User: The target is an N-acetyltransferase domain-containing protein from the Terrabacteria group. Its sequence is: MPIAVRFVPLPPRALEALLADDLETARTITGVRLTDWFLSDEITWLWRMRLDQIAGDPRAADWIARAAVSVPDEVVVGAGGFHGPPDEAGMVEIGYSTDPAHRRRGYARAMVTELLRWAATEPSVRTVRATISPDNKPSLATIAGFGFAHVGEQWDDVDGTELIYERPPLQA

My starting design is a 67-residue minibinder: MKEYAIDEFVRILQKVLGKDSEEDFERIKKKILEKYDKDFLRAVLAIAYAKGIIGERAYRKMLKELE

Structure prediction before any mutation:
């Protein structure tokens, strides 16, 4: 049985509702049954960050902060999107998180599949990037079958070493 | 206009974080807060994080210092 997801936008008003601990309003605005995970400390820092990002760059709203909904069951299984609009070289970076209740069921791969499909529809996107800690074995395993190439590393005094993986949005 | 000012501070952050970032960040933070406000600084930090200029731990630490 193929595992698939679709992305539903989390617009600023939904993000504000989540930060206000108001799941009912966020569900009404998005039209999907967001889980209690969307209110958890694990992820709410991200909603603050995405609101601040949109305030500083309104174009970001078209690229970031999506709920991931399983198809055909229509269960909210996680969140994903790009980190922002394409940079000057046409690079977008993918990000995704699976709700702990739905992990180990293929939804991380389904989100990567849908992010790649989405990137391929965007004329401004030339490169899709994933940045993954070398210690993050599950994330490394998730992208292994998608044609990403290890193209470099970045090092940060606070966050340590990150492996940089890239591919074009369209694969032959 | 506001978009240009945010981009300028993001570039300044990128330049200083490869050197002695703690002291330089405090000067940038002070400069932003003297002319703008906490919301502006939050936007600068969010965009810096989104562009990969700072990592998650650094971003969350800097935000926590804003209370």
């Amino acid at each position: 049985m193929p595992i698939a997801v679709r992305f539903v936008p989390l617009p600023p008003r939904a993000l504000e509702a989540l930060l206000a601990d108001d799941l009912e309003t966020a569900r009404t605005i998005t039209g999907v049954r967001l889980t209690d995970w969307f209110l958890s400390d694990e992820i709410t820092w991200l909603w603050r960050m995405r609101l601040d990002q949109i305030a500083g760059d309104p174009r970001a709203a078209d690229w970031i902060a999506r709920a991931a909904v399983s198809v055909p069951d229509e269960v909210v299984v996680g969140a994903g999107g790009f980190h922002g609009p394409p940079d000057e070289a046409g690079m977008v970076e993918i990000g995704y998180s699976t709700d702990p209740a739905h992990r180990r069921r293929g939804y991380a791969r389904a989100m990567v599949t849908e992010l790649l499909r989405w990137a391929a529809t965007e004329p401004s996107v030339r490169t899709v990037r994933a940045t993954i800690s070398p210690d993050n074995k599950p994330s490394l395993a998730t992208i292994a079958g998608f044609g990403f190439a290890h193209v470099g590393e970045q090092w940060d005094d606070v966050d340590g070493t990150e492996l940089i993986y890239e591919r074009p949005p369209l694969q032959a | 206009m506001k978009e240009y000012a945010i981009d300028e501070f993001v570039r300044i952050l990128q330049k200083v974080l490869g050197k002695d970032s703690e002291e330089d960040f405090e000067r940038i933070k002070k400069k932003i807060l003297e002319k703008y406000d906490k919301d502006f600084l939050r936007a600068v930090l969010a965009i810096a994080y989104a562009k990969g200029i700072i990592g998650e731990r650094a971003y969350r630490k800097m935000l926590k210092e804003l209370e």

What site does it face?

Expert: A helical stretch of the target carrying Trp45, Met49, Asp52, Gln53 and Gly56, together with an acidic segment from Asp156 to Asp159. The binder meets it mainly through its third and fourth helices. Every structure and effect here comes from comparing computed models, with nothing measured.

User: Each step builds on the best design so far, the parent. Say we engineer Ala50→Glu into the binder. Gain, loss, or no real change in binding?

Expert: A large predicted loss. Ala50, in the binder's third helix, just brushes target Gln53 and His83. With glutamate there, the binder has no reliable placement, perhaps because a long, charged side chain cannot fit where a methyl group sits.

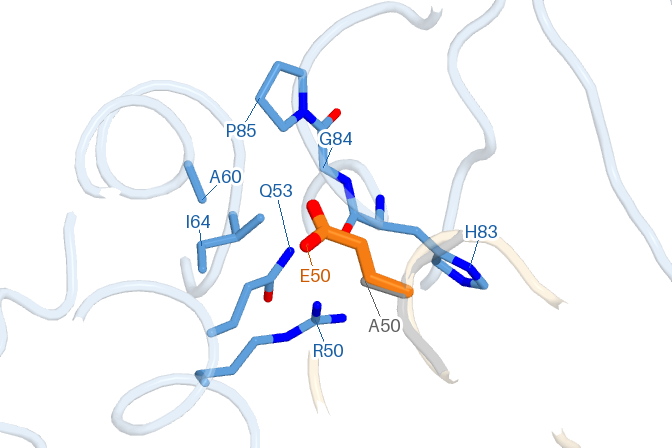
Ala50→Glu overlaid on the parent's pose, with the old side chain gray, the new one orange, and target residues including Arg50, Gln53 and His83 blue. Here and below, any dashes link polar atoms that lie close in one sampled model; the text counts only contacts that most of the models share.

User: Should I prioritize Ile12→Glu when choosing which binders to make?

Expert: Yes, prioritize it; predicted binding rises. Neither residue at this first-helix position keeps a contact with the target, so the contacts do not explain the gain. This variant becomes the parent.

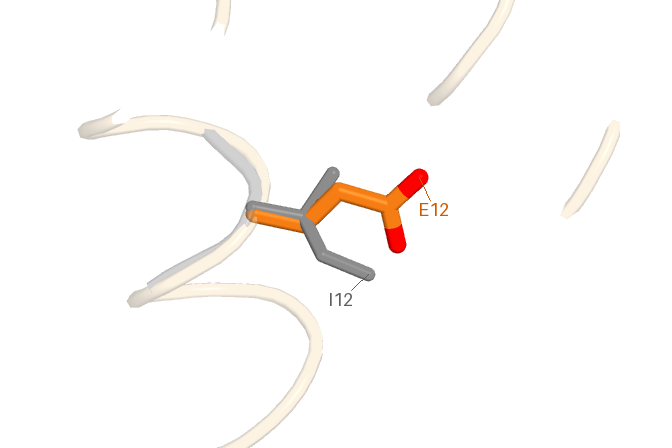
Ile12→Glu, with no target residue near enough to draw.

User: Would Ala50→Lys tighten or loosen the grip on the target?

Expert: Loosen it greatly, by prediction. Alanine's light touch on target Gln53 and His83 again gives way to an uncertain complex. Since both charges fail here, size is the likelier problem, and the parent keeps alanine.

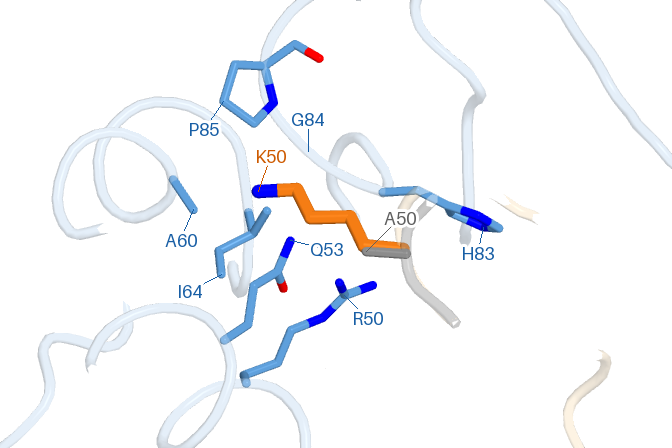
Ala50→Lys overlaid on the parent's pose, near target Arg50, Gln53 and His83.

User: Evaluate the effect of Ile47→Thr with Arg57→Tyr on affinity.

Expert: Predicted affinity decreases sharply. In the binder's third helix, Ile47 rests against target Gln53 and Gly56, whereas threonine only grazes Gly56. In its fourth, Arg57 lies against target Val158 and Asp159, with a backbone hydrogen bond to the latter; tyrosine merely skims Val158. Binder Ala50 settles onto target Gln53, apparently without compensating. Either change could be responsible, and neither is kept.

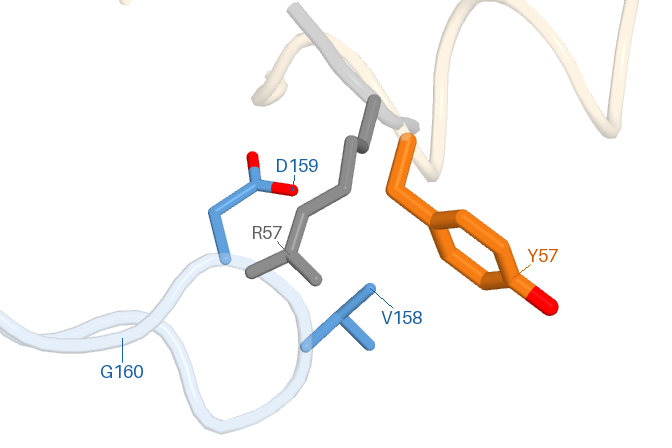
Arg57→Tyr beside target Val158, Asp159 and Gly160.

User: Do Ile54→Leu, Glu56→Thr, Arg60→Glu and Leu63→Glu together make the association less stable?

Expert: Yes, the modelled association becomes much less stable. In the parent, Glu56 and Arg60 lean on target Trp45, and Glu56 makes a backbone hydrogen bond to target Asp159. Binder Leu63 brushes target Arg48 and Asp52, while binder Ile54 has no lasting contact. The variant cannot be placed reliably. Disturbed packing around the tryptophan is plausible, but no change is isolated.

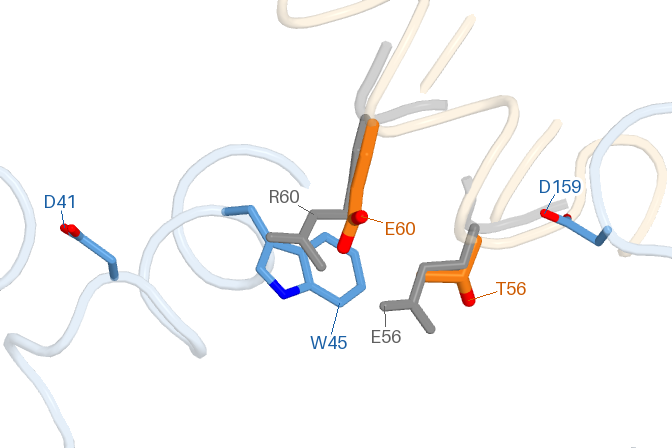
Glu56→Thr and Arg60→Glu overlaid on the parent's pose, near target Asp41, Trp45 and Asp159.

User: Say we introduce Glu3→Asp. Gain, loss, or no real change?

Expert: No real change in predicted binding. This loop residue near the binder's N-terminus sits close to target Asp57, and shortening it leaves the two negative charges side by side. The parent stays.

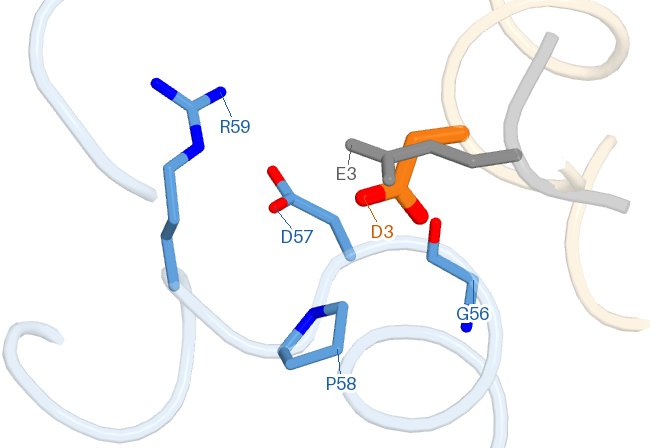
Glu3→Asp beside target Asp57 and Arg59.

User: Should I prioritize Ala46→Ser?

Expert: No, deprioritize it; predicted binding falls steeply. Ala46, in the binder's third helix, nestles among target Met49, Asp52 and Gln53, and serine leaves no dependable binding arrangement. Its hydroxyl may crowd this snug spot, or be buried without a hydrogen-bond partner.

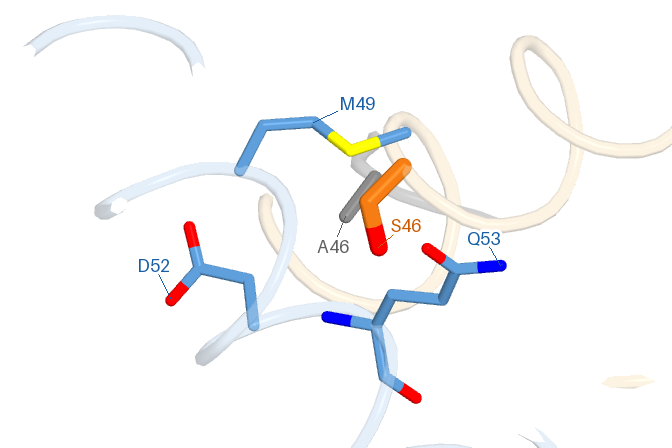
Ala46→Ser among target Met49, Asp52 and Gln53.

User: Would Glu12→Ile with Tyr36→Phe tighten or loosen the grip?

Expert: Loosen it considerably, in the prediction. Neither position holds a target contact in the parent, yet the binder's placement becomes uncertain. Position 12 simply reverts to the starting residue, which does allow a defined complex, so losing the hydroxyl of binder loop residue Tyr36 probably contributes, perhaps through the fold.

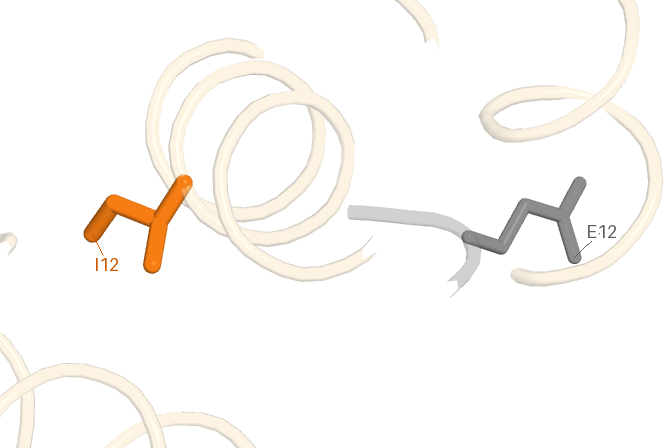
Glu12→Ile overlaid on the parent's pose, with no target residue in drawing range.

User: Evaluate the effect of Glu3→Arg with Ile6→Asn on affinity.

Expert: Computed affinity decreases. Binder position 3 trades one like-charged neighbour, target Asp57, for another, target Arg59. In the binder's first helix, Ile6 rests on target Gly56, whereas asparagine hydrogen-bonds to that residue's backbone. Binder Arg42 also gains a salt bridge to target Asp52. These polar contacts may not repay the cost of shedding water, and the pair is dropped.

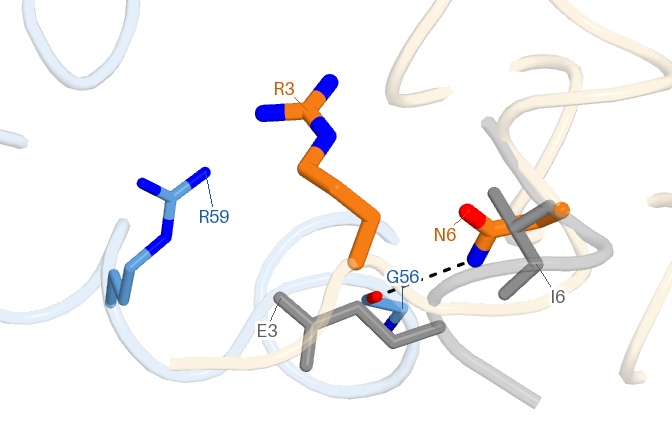
Glu3→Arg and Ile6→Asn near target Gly56 and Arg59, with the parent overlaid on the new pose.

User: Does Glu3→Arg with Ile6→Val make the association less stable?

Expert: No, it is predicted to become more stable. Binder Arg3 lies against target Asp57, replacing an acid-to-acid approach, though it is close to target Arg59. Binder Val6 touches target Gly56 more lightly than isoleucine does. Only position 6 differs from the previous step, so alongside Arg3, valine beats asparagine, possibly because it is nonpolar. Both changes enter the parent.

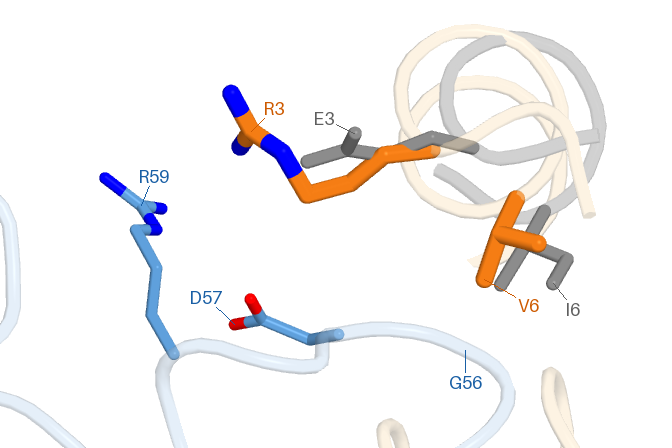
Glu3→Arg and Ile6→Val beside target Gly56, Asp57 and Arg59.

User: Say we engineer in Ala43→Gln, Ile47→His, Ala50→Gln and Glu56→Tyr. Gain, loss, or no real change?

Expert: A large computed loss. The parent's Ala43, Ile47 and Ala50 line up along target Asp52, Gln53, Gly56 and His83, while its Glu56 meets target Trp45 and Asp159. No trustworthy complex emerges for the variant. Enlarging Ala50 fits the earlier losses, though the other changes may add to this one.

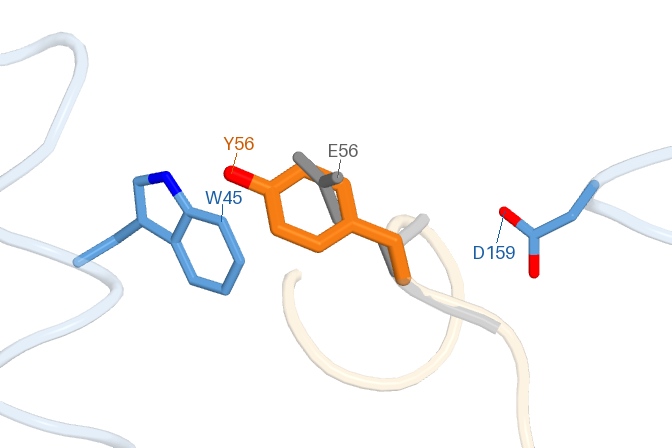
Glu56→Tyr overlaid on the parent's pose, near target Trp45 and Asp159.

User: Should I prioritize Arg3→Glu, Leu33→Glu, Lys35→Val and Asp39→Asn as a set?

Expert: No; expected binding falls a long way. Binder Glu3 gains a salt bridge to target Arg59 and contact with target Pro58, but puts an acid back beside target Asp57. Binder Arg42 also nears the like-charged target Arg48. The other changed positions, in the second and third helices, have no persistent target contact before or after. The contacts leave the size of this loss unexplained; the binder's fold may suffer.

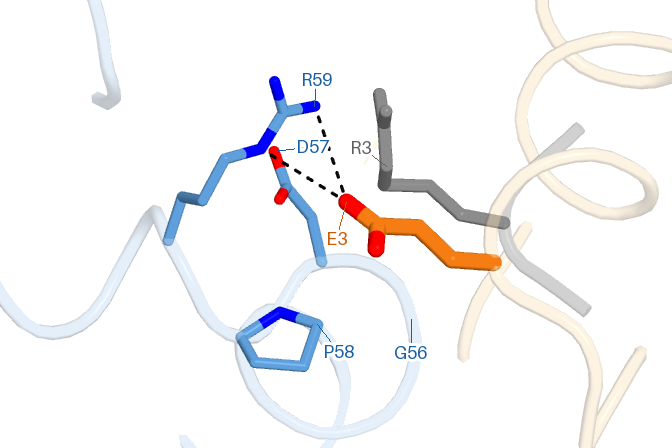
Arg3→Glu beside target Asp57, Pro58 and Arg59.

User: Would Leu17→Gly, Ser21→Val, Asp24→Glu and Leu63→Glu tighten or loosen the grip?

Expert: Tighten it, by prediction. Where Ser21 has no stable contact, Val21 in the binder's second helix rests on target Val158 and makes a backbone hydrogen bond to target Asp157. In the preceding binder loop, Gly17 now grazes target Trp155, and Gly18 and Asp20 gain backbone hydrogen bonds to Asp157, despite Asp20's matching charge. Binder Glu24 stays off the interface, and position 63 still just brushes target Arg48. The added foothold plausibly explains the gain, though no single change can be credited. All four carry forward.

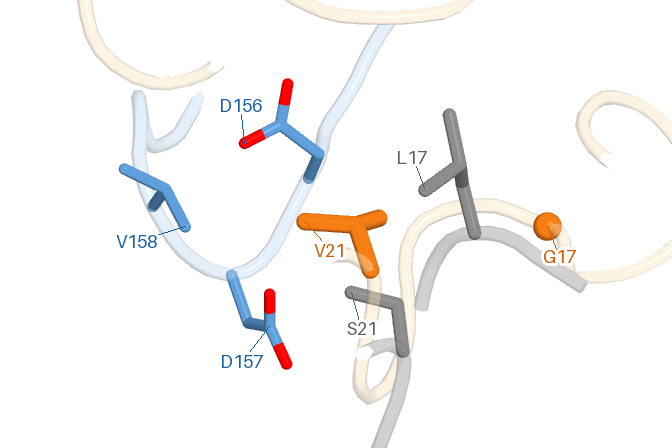
Ser21→Val and Leu17→Gly near target Asp156, Asp157 and Val158, with the previous parent overlaid on the new pose.

User: Evaluate the effect of Ile47→Ser with Glu56→Trp.

Expert: No discernible effect on predicted affinity. Serine gives up isoleucine's contacts with target Gln53 and Gly56. Tryptophan, like glutamate, lies against target Trp45 and keeps the backbone hydrogen bond to target Asp159. Both changes may be tolerated, or they may cancel. The parent stays.

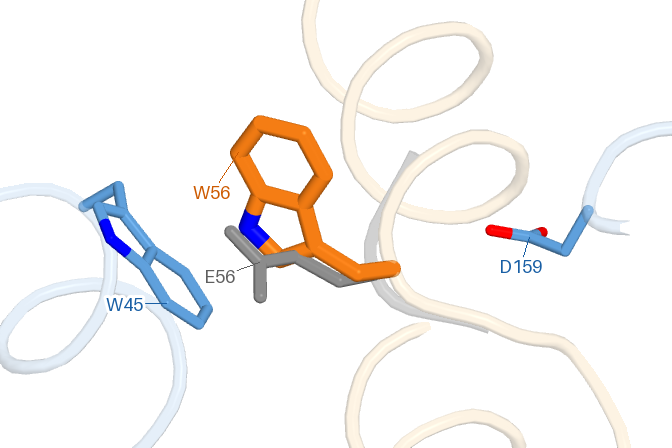
Glu56→Trp beside target Trp45 and Asp159.

User: Does Tyr49→Lys with Gly55→Gln make the association less stable?

Expert: Yes, far less stable in the model. Binder Tyr49, in the third helix, covers target Trp45 and Met49, and binder Gly55, in the following loop, makes backbone hydrogen bonds to target Asp156 and Asp159. The variant finds no convincing position. Lysine may be a poor substitute for a ring on that nonpolar patch, or glutamine may distort a turn suited to glycine.

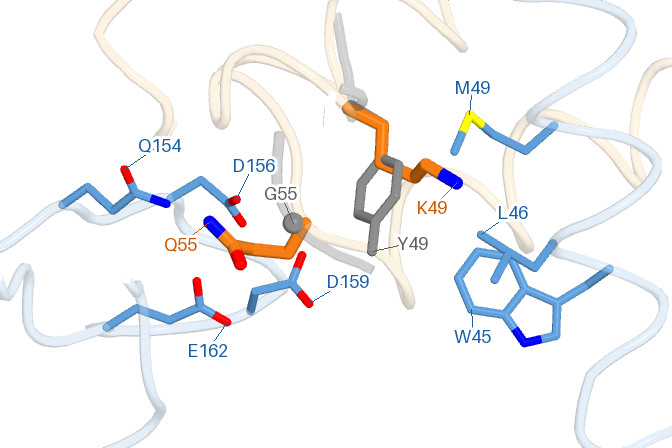
Gly55→Gln and Tyr49→Lys overlaid on the parent's pose, near target Trp45, Met49, Asp156 and Asp159.

User: Say we make Asp20→Gln and Glu56→Gly. Gain, loss, or no real change?

Expert: A predicted loss. Binder Gln20 keeps the backbone hydrogen bond to target Asp157 and removes a like-charge pairing. Glycine at binder position 56 keeps its bond to target Asp159 but loses the contact with target Trp45. That lost packing, or glycine's weak helix preference, seems the likelier cause, although the changes are not separated.

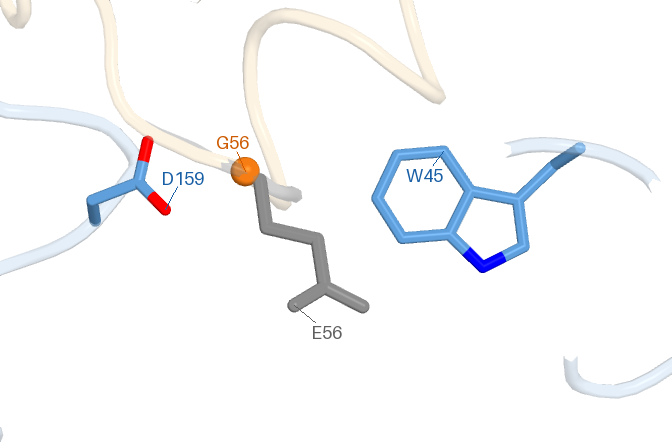
Glu56→Gly beside target Trp45 and Asp159.

User: Should I prioritize Arg27→Glu?

Expert: No, deprioritize it; computed binding falls. Neither residue at this second-helix position engages the target steadily. However, binder Gly18 and Asp20 lose their hydrogen bonds to target Asp157, and binder Glu22 comes off target Val158. The charge reversal seems to act indirectly, perhaps by shifting the nearby loop.

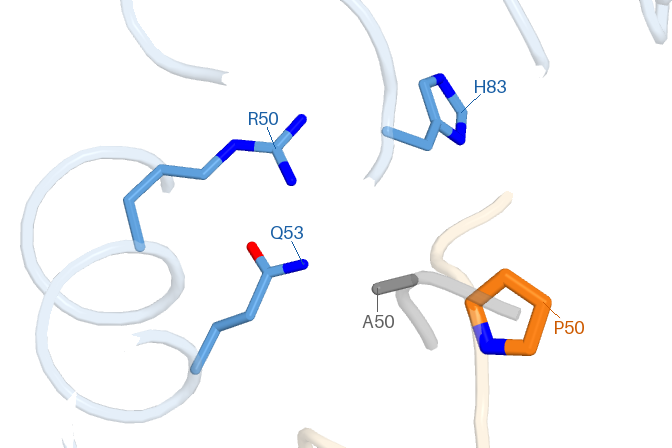
Arg27→Glu, with no target residue close enough to show.

User: Would Tyr49→Leu, Ala50→His, Arg57→His and Ala58→Tyr tighten or loosen the grip?

Expert: Loosen it severely, as modelled. The parent's Tyr49 covers target Trp45 and Met49, and its Ala50 skims target Arg50, Gln53 and His83. Its Arg57 and Ala58 make backbone hydrogen bonds to target Asp159, with Ala58 also against target Val158. The variant has no credible docking arrangement. Rings replacing the alanines could crowd the interface, but the blame cannot be divided.

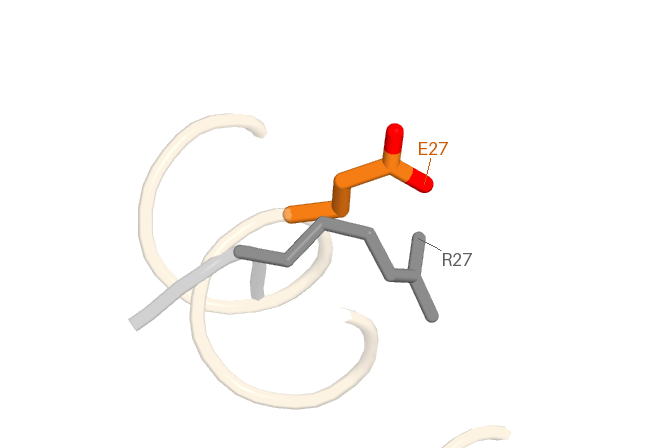
Ala50→His and Tyr49→Leu near target Trp45, Met49, Gln53 and His83.

User: Which design is best overall?

Expert: Before that comparison, one step belongs between Asp20→Gln with Glu56→Gly and Arg27→Glu: the set Arg42→Phe, Ala50→Pro, Ile54→Ser and Tyr59→Ile, for which predicted binding falls sharply. The parent's Arg42 forms a salt bridge with target Asp52, its Tyr59 covers target Trp45 and Met49, and its Ala50 and Ile54 touch the target only lightly. The variant cannot be placed with confidence. Proline may disrupt the third helix, though the lost charge or ring could also matter.

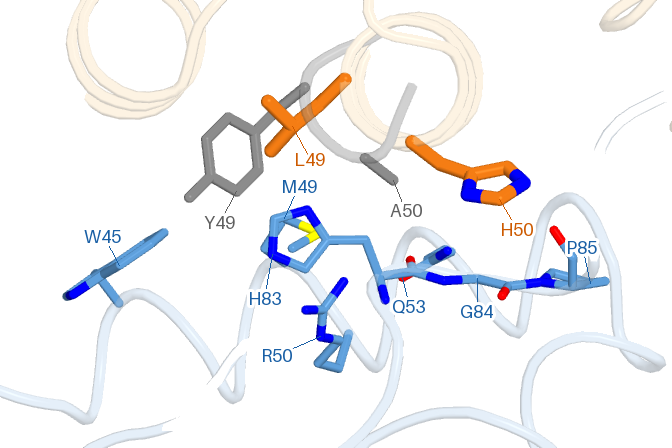
Ala50→His and Tyr49→Leu beside target Trp45, Met49, Arg50, Gln53 and His83.

User: And the overall best?

Expert: The parent carrying Glu3→Arg, Ile6→Val, Ile12→Glu, Leu17→Gly, Ser21→Val, Asp24→Glu and Leu63→Glu. It is predicted to bind far better than the start, with a confidently modelled interface. Its sequence is: MKRYAVDEFVRELQKVGGKDVEEEFERIKKKILEKYDKDFLRAVLAIAYAKGIIGERAYRKMEKELE

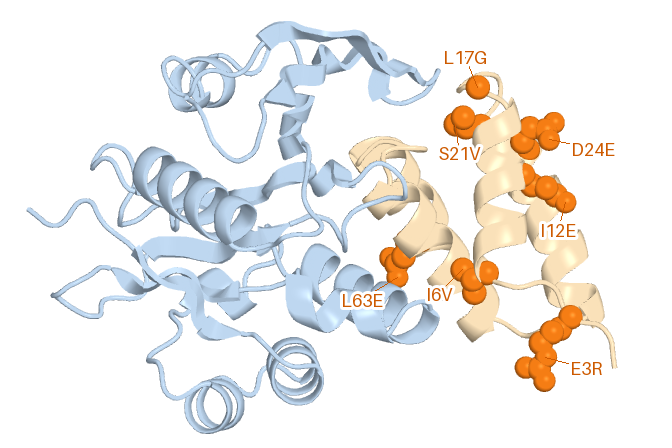
The final complex, target pale blue and binder pale orange, with side chains that differ from the start as orange spheres.

User: What does this target want from a binder?

Expert: The predictions favor alanines at binder positions 46 and 50, close against the target's helix, and tyrosines at 49 and 59 over target Trp45 and Met49, although the tyrosines are only changed in combinations. Binder positions 56 and 60 appear to need side chains that reach Trp45, while binder Arg42 pairs with target Asp52.

The target's acidic segment is held largely by backbone: binder residues 55 to 58 bond to target Asp159, and binder Gly18, Asp20 and Val21 to target Asp157, with Val21 also resting on target Val158.

The predictions disfavor bulk at binder position 50, serine at 46, asparagine instead of valine at 6, and glutamate at 27. They also favor keeping binder Glu12 and probably Tyr36, even though neither holds a contact with the target.